# Editing a nanobody against a RelE/StbE family toxin

The target was a type II toxin-antitoxin system mRNA interferase toxin of the RelE/StbE family, from an Omnitrophica bacterium.

Target sequence: MSYILLRAFVKKFDSYRAIEQKTIVEVIDDIKKYFETNQASHGLRIKKLFGKIYEARINIHLRIAFFRNKDVVKFFCLGNHSDIQRCLKSFRKLLK

Starting nanobody, numbered sequentially rather than by an antibody scheme: EVQLVESGGGLVQAGGSLRLSCVASGINASLDHMAWYRQPPGNERDWVATISDDGTSYADSVKGRFTVSRDNAKNTLYLQMNSLEPEDTATYYCWDIYNAIWGQGTLVTVSS

Structure prediction before any mutation:
């Protein structure tokens, strides 16, 4: 299983303060563990949006969108609800 | 697959210095965007420093004492730690943000 944080995700990650970055890193690690063990950690909230696209909610202001194709997981969007909607619009062009 | 291996930890007296190394290996290994974190005994992992093409950044608690650098020819990330304090005692981890990979950690113990 391989995991890739796309450039746009990393750029958004860098814009957060250290305390938010710590939480984001912890959720990324929890997502990795979920796919490697098929067991969700306590409090991890992943939902399928459409196709191979998933969302993990960190809190009311912060979400991660990621794409899974077989043994590859790509993290492509990070932010609030509006940020996720904007990323999904752009990312849908790449999935076809 | 990317692998990260930290080294250079050990026991040092307060006021001393250490240089940690993190060697990246594997097909997609790169040092484009790397960070150091540390986990004090019995505590959570905390951010220390980040290096990317846009520059470097540091936690307030280490600013002016620690320097992150990289040698792309050796695929090695460094953390130079000066003026060490007992509060710097922790296991230090390097982290490859693009590949979401942690190293195994290297223990630094600062005695008073």
């Amino acid at each position: 299983m391989s995991y890739i944080l796309l450039r746009a995700f990393v750029k958004k990650f860098d814009s957060y303060r250290a305390i938010e970055q710590k939480t984001i890193v912890e959720v990324i690690d929890d997502i990795k563990k979920y796919f490697e063990t098929n067991q969700a950690s306590h409090g991890l909230r992943i939902k399928k949006l459409f196709g191979k696209i998933y969302e993990a909610r960190i809190n009311i202001h912060l979400r991660i969108a990621f794409f899974r194709n077989k043994d590859v997981v790509k993290f492509f969007c990070l932010g609030n609800h509006s940020d996720i909607q904007r990323c999904l619009k752009s990312f849908r062009k790449l999935l076809k | 697959e990317v692998q990260l291996v930290e080294s250079g930890g050990g026991l040092v007296q307060a006021g001393g210095s250490l240089r940690l190394s993190c060697v990246a290996s594997g097909i997609n290994a790169s040092l484009d965007h790397m960070a150091w974190y540390r986990q004090p005994p019995g505590n959570e992992r905390d951010w220390v420093a980040t290096i990317s093409d846009d520059g470097t950044s540091y936690a307030d608690s280490v600013k002016g004492r620690f320097t992150v650098s990289r040698d792309n020819a050796k695929n090695t990330l460094y953390l130079q730690m000066n003026s060490l304090e007992p509060e710097d005692t922790a296991t230090y981890y390097c982290w490859d943000i693009y590949n979401a990979i942690w190293g195994q950690g290297t223990l630094v113990t600062v005695s008073s």

Every structure and binding outcome here was computed, and none was measured.

## I97→F + I101→T

Think of I97→F + I101→T as a large predicted downgrade to binding against the reference (the best design so far, here the starting nanobody). In the binder's CDR3 loop, I97 had packed against target V10 and F13, while I101 only grazed target K32. The variant had no reliable docked structure. A phenyl ring may have crowded position 97, but the two edits could not be judged separately.

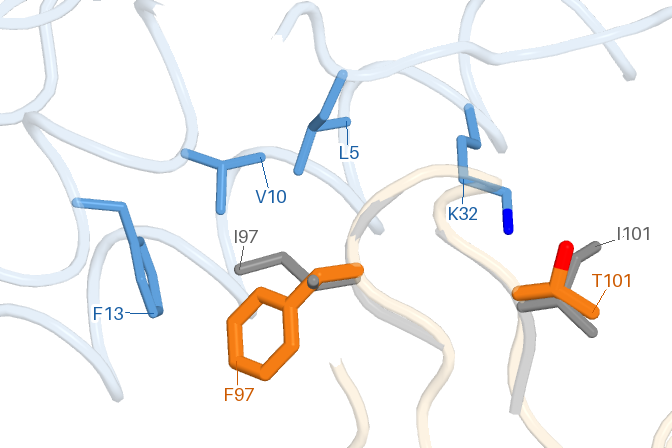
I97→F + I101→T near target L5, V10, F13 and K32, with old side chains gray, new ones orange and target residues blue. Here and below, any dashes link polar atoms that lie close in one sampled model; the discussion ignores those that don't recur across predictions.

## Y98→L

The predicted binding verdict on Y98→L was much worse. Y98, in CDR3, had rested against target V10 and formed a backbone-to-backbone hydrogen bond with L5, on a target strand. With leucine, no dependable binding pose emerged, suggesting that hydrophobicity alone could not replace tyrosine.

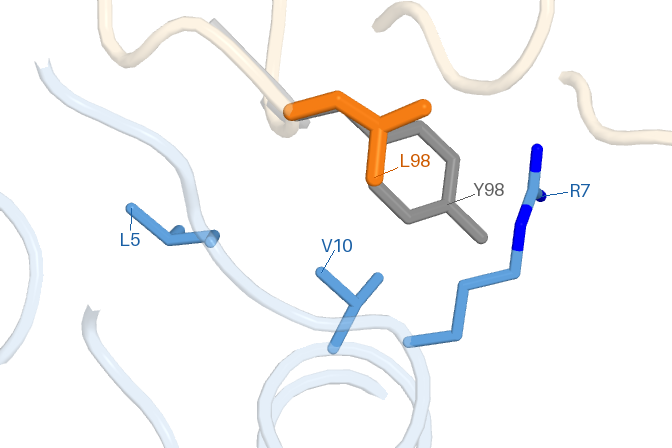
Y98→L with target L5, R7 and V10.

## S30→N

When S30→N was introduced into the reference, predicted binding was essentially unchanged. Neither polar side chain made a lasting target contact from this CDR1 position, and serine was kept.

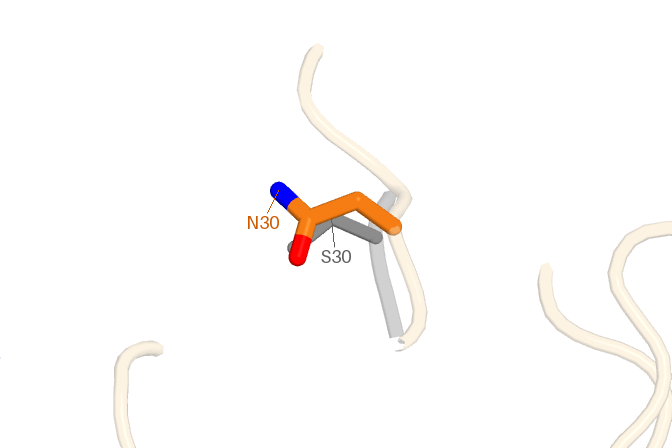
S30→N, with no target residue close enough to draw.

## N99→M + A100→Q

N99→M + A100→Q was a heavy loss for predicted binding. In CDR3, N99 had only brushed target Y3, and the backbone of A100 had hydrogen-bonded to target K32. The variant could not be placed confidently on the target, leaving it unclear which of the longer side chains was responsible.

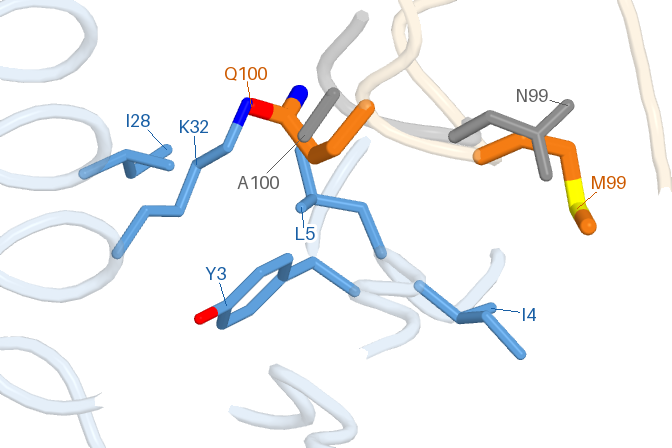
N99→M + A100→Q with target Y3, I4, L5, I28 and K32.

## N99→V + A100→Y

The N99→V + A100→Y mutant was expected to bind about as well as the reference. V99 remained marginal to target Y3. Y100 gave up alanine's backbone bond to target K32, but packed against L5, I28 and K32 and hydrogen-bonded to D29 and the backbone of V25.

Meanwhile, the binder's framework residue W102 lost its packing on target V25 and its hydrogen bond to D29. Gains and losses may have cancelled, and the reference stayed as it was.

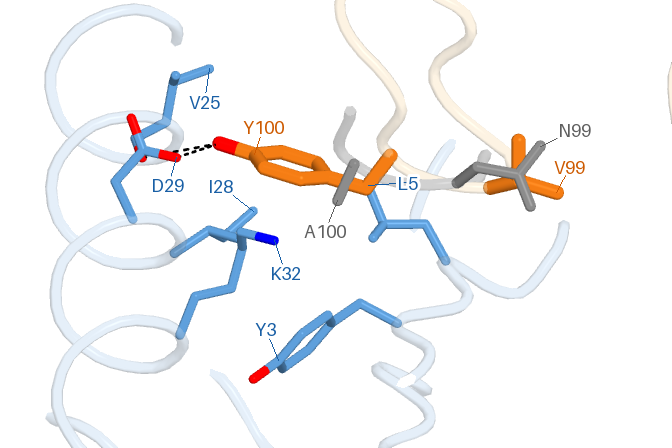
N99→V + A100→Y with target Y3, L5, V25, I28, D29 and K32.

## I97→L + A100→K

In the computational screen, I97→L + A100→K was predicted to weaken binding greatly. No trustworthy pose remained to show I97's packing on target V10 and F13 or A100's bond to K32. Leucine branches differently from isoleucine, and lysine would put a positive charge near target K32, so either edit could have contributed.

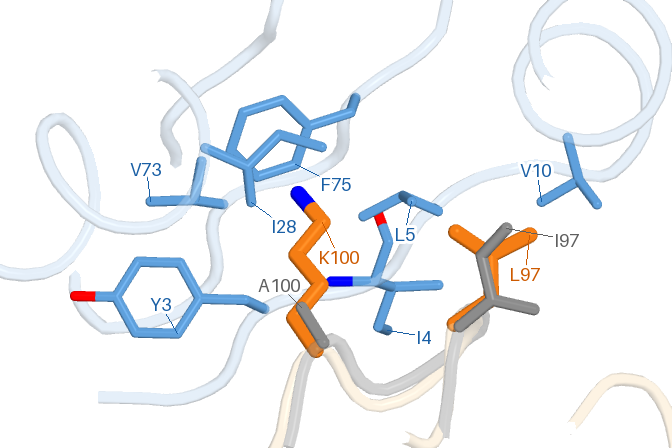
I97→L + A100→K laid onto the earlier design's pose, with target Y3, I4, L5, V10, I28, V73 and F75.

## I97→R + I101→V

I97→R + I101→V amounted to a severe downgrade in predicted binding, and its placement on the target was uncertain. Arginine's long, charged side chain seemed a poor match for the nonpolar target V10 and F13 that I97 had touched. An effect of shortening I101, beside target K32, could not be excluded.

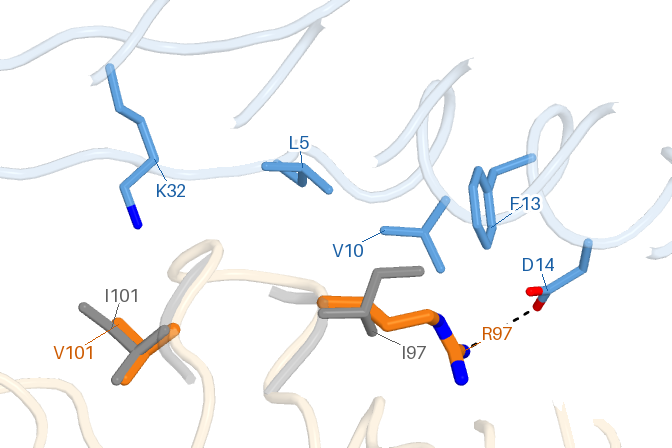
I97→R + I101→V with target L5, V10, F13, D14 and K32.

## I97→V

For I97→V alone, the predicted verdict was improved binding. Valine, one carbon smaller but likewise branched next to the backbone, kept the packing on target V10 and let go of F13. Losing a contact did not itself explain the gain, but the smaller side chain may have let CDR3 settle more comfortably against the helix. This design became the reference.

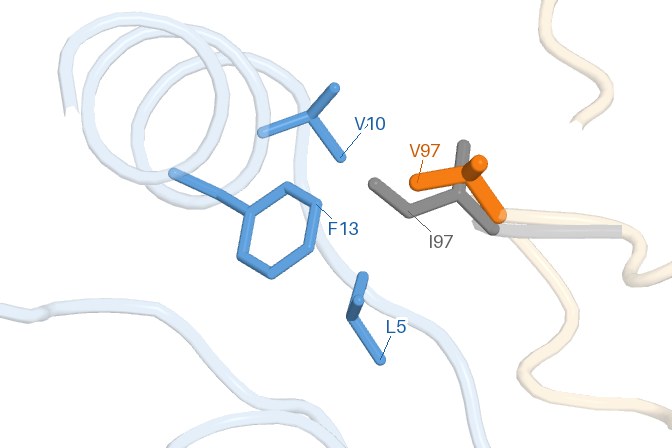
I97→V with target L5, V10 and F13.

## Y98→K

With Y98→K in the new reference, modelled binding weakened sharply. Y98 now packed against target R7 as well as V10. Lysine preserved the backbone bond to target L5 but lost that packing. A flexible, positive chain was probably a poor substitute for a flat ring beside arginine.

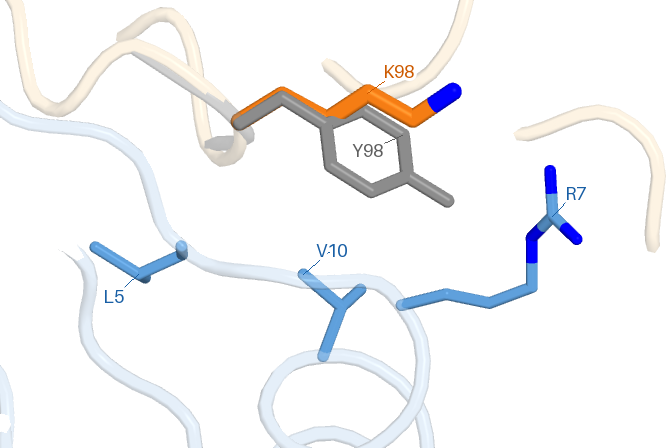
Y98→K with target L5, R7 and V10.

## N99→D

N99→D was a loss for predicted binding. The edit added a negative charge with little change in shape, and both residues made only glancing contact with target Y3. The contacts did not explain the decline.

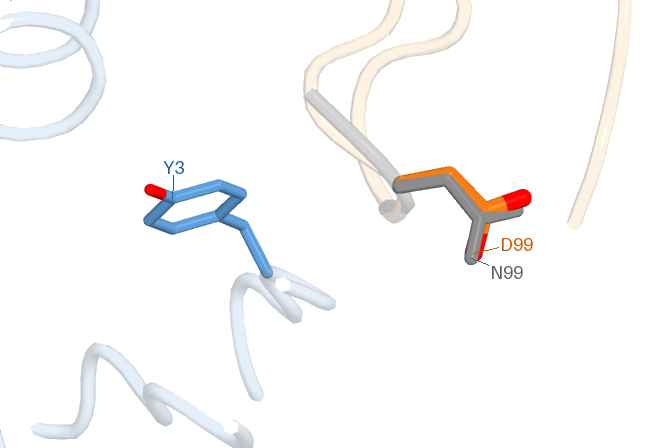
N99→D with target Y3.

## Y98→W

The Y98→W mutant was expected to bind far less tightly than the reference. Yet tryptophan kept the backbone bond to target L5 and the packing on R7 and V10, and even added packing on L5. Nothing in these contacts accounted for the drop, though the position may have required tyrosine's particular size or hydroxyl group.

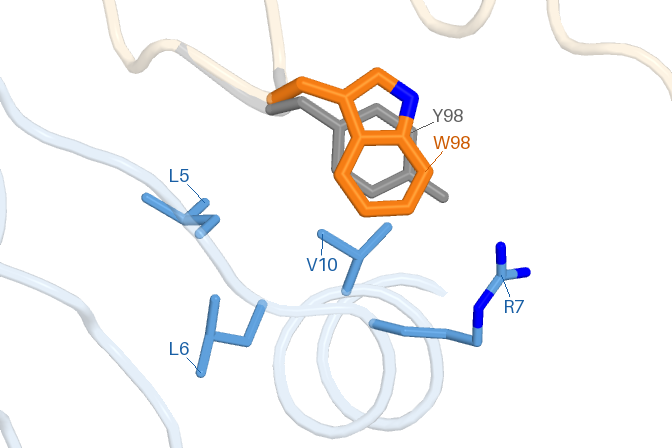
Y98→W with target L5, L6, R7 and V10.

## Y98→I

The computation predicted that Y98→I would weaken binding substantially. As with lysine, the backbone bond to target L5 survived while packing on R7 and V10 disappeared. With aliphatic, charged and larger aromatic replacements all faring badly, the position appeared to favor tyrosine specifically.

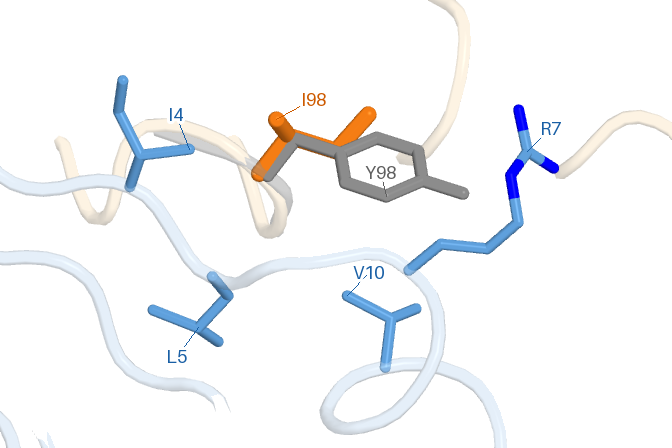
Y98→I with target I4, L5, R7 and V10.

## A100→L

Think of A100→L as a major downgrade to predicted binding. Leucine packed against target Y3, L5, I28 and K32, but the backbone bond to K32 was lost. Binder W102 also lost its packing on target V25 and its hydrogen bond to D29.

Y100 had come with the same losses, but had supplied hydrogen bonds that leucine's side chain could not. That might explain the different outcomes, although the tyrosine design also differed at positions 97 and 99.

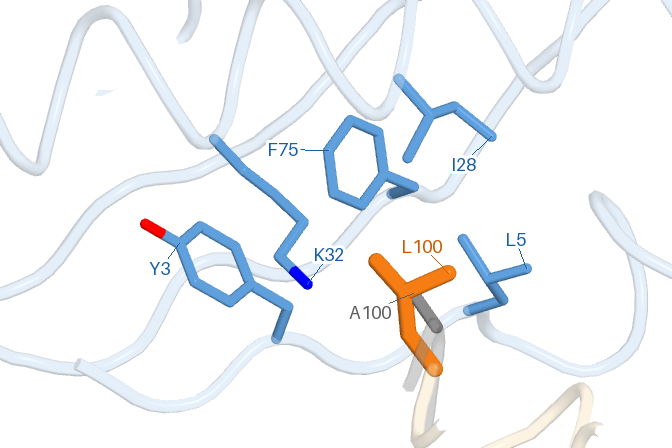
A100→L with target Y3, L5, I28, K32 and F75.

## S52→K

The predicted binding verdict on S52→K was an improvement. In CDR2, serine had made no persistent target contact, whereas lysine reached target D14 and formed a salt bridge. Its length and positive charge probably paid off by complementing this acidic helix residue. The design, now carrying V97 and K52, became the reference.

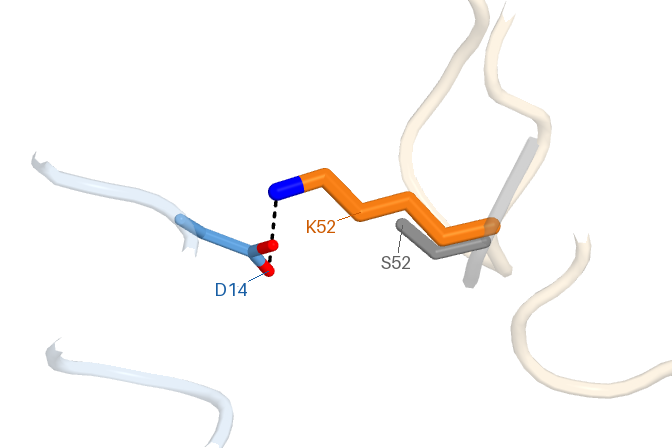
S52→K with target D14.

## I101→W

When I101→W was introduced, predicted binding weakened. The large indole ring merely skimmed target K32, just as isoleucine had. The extra bulk brought no new packing, and the contacts left the decline unexplained.

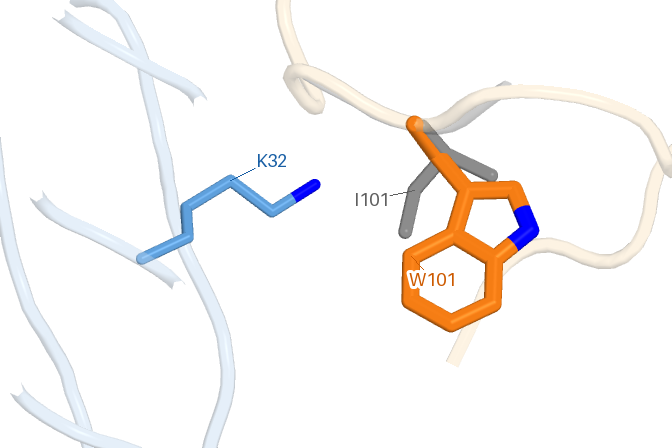
I101→W with target K32.

## W95→M + Y98→L

W95→M + Y98→L was a large loss for predicted binding and yielded no convincing pose. In the reference, W95 at the base of CDR3 packed against target F13 and V25, and Y98 engaged L5, R7 and V10. Both aromatic side chains were removed together. Since Y98→L alone had already been very damaging in the starting design, the cost of W95→M remained unknown.

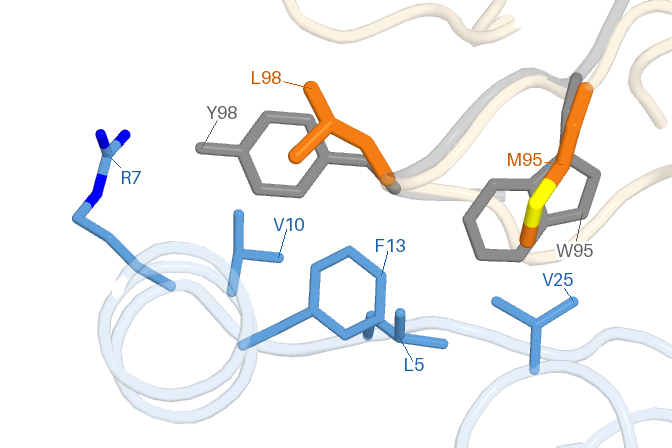
W95→M + Y98→L with target L5, R7, V10, F13 and V25.

## N99→R + I101→L

The N99→R + I101→L mutant was expected to bind more tightly than the reference. Like their predecessors, R99 only brushed target Y3 and L101 only brushed K32. The contacts offered no explanation, and neither edit could be credited alone. Both were carried into the new reference.

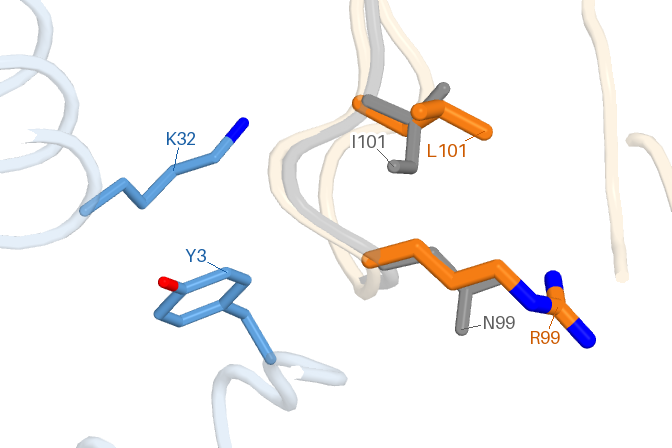
N99→R + I101→L with target Y3 and K32.

## The final design

The best design overall combined S52→K + I97→V + N99→R + I101→L. It had a confidently modelled interface and was predicted to bind far better than the starting nanobody.

Final sequence: EVQLVESGGGLVQAGGSLRLSCVASGINASLDHMAWYRQPPGNERDWVATIKDDGTSYADSVKGRFTVSRDNAKNTLYLQMNSLEPEDTATYYCWDVYRALWGQGTLVTVSS

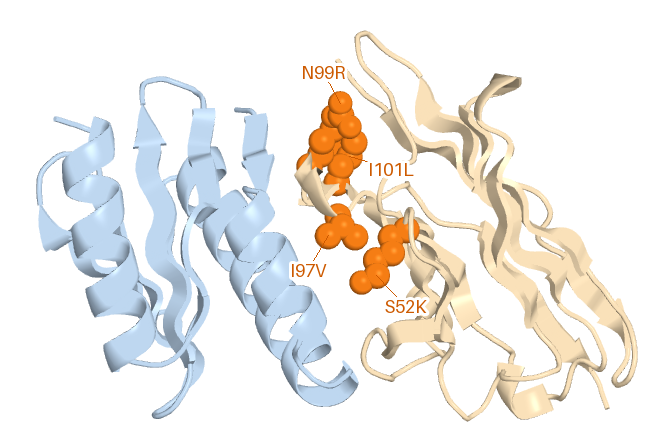
The whole final complex, with the target pale blue, the binder pale orange and side chains that differ from the start as orange spheres.

## What the predictions favored against this target

The predictions favored a closely fitted CDR3 against the target's helices and its strand at L5. Binder position 98 called for tyrosine, packing on target R7 and V10 while its backbone bonded to L5. Position 97 did best with a small, branched valine against V10. Alanine at 100 preserved the backbone bond to K32 and left room for binder W102 to pack on V25 and D29 and hydrogen-bond to D29. Binder W95 covered target F13 and V25, although its importance was never isolated.

Around this core, a long, positive side chain was favored at binder position 52, where lysine joined H33 in engaging target D14. In the framework, E44 and D46 formed salt bridges with target K22, and W47 packed on A18. H33 and these framework residues were never varied, and E44 also sat near the like-charged target E26. At the margins, arginine at 99 and leucine at 101 were favored as a pair.

The predictions argued against replacing Y98, and against aspartate at 99, leucine at 100 and tryptophan at 101. Phenylalanine, leucine or arginine at 97, and glutamine or lysine at 100, appeared only in poorly faring pairs and so remained suspect. Added packing was no guarantee of better predicted binding, particularly when it came at the expense of W102's contacts.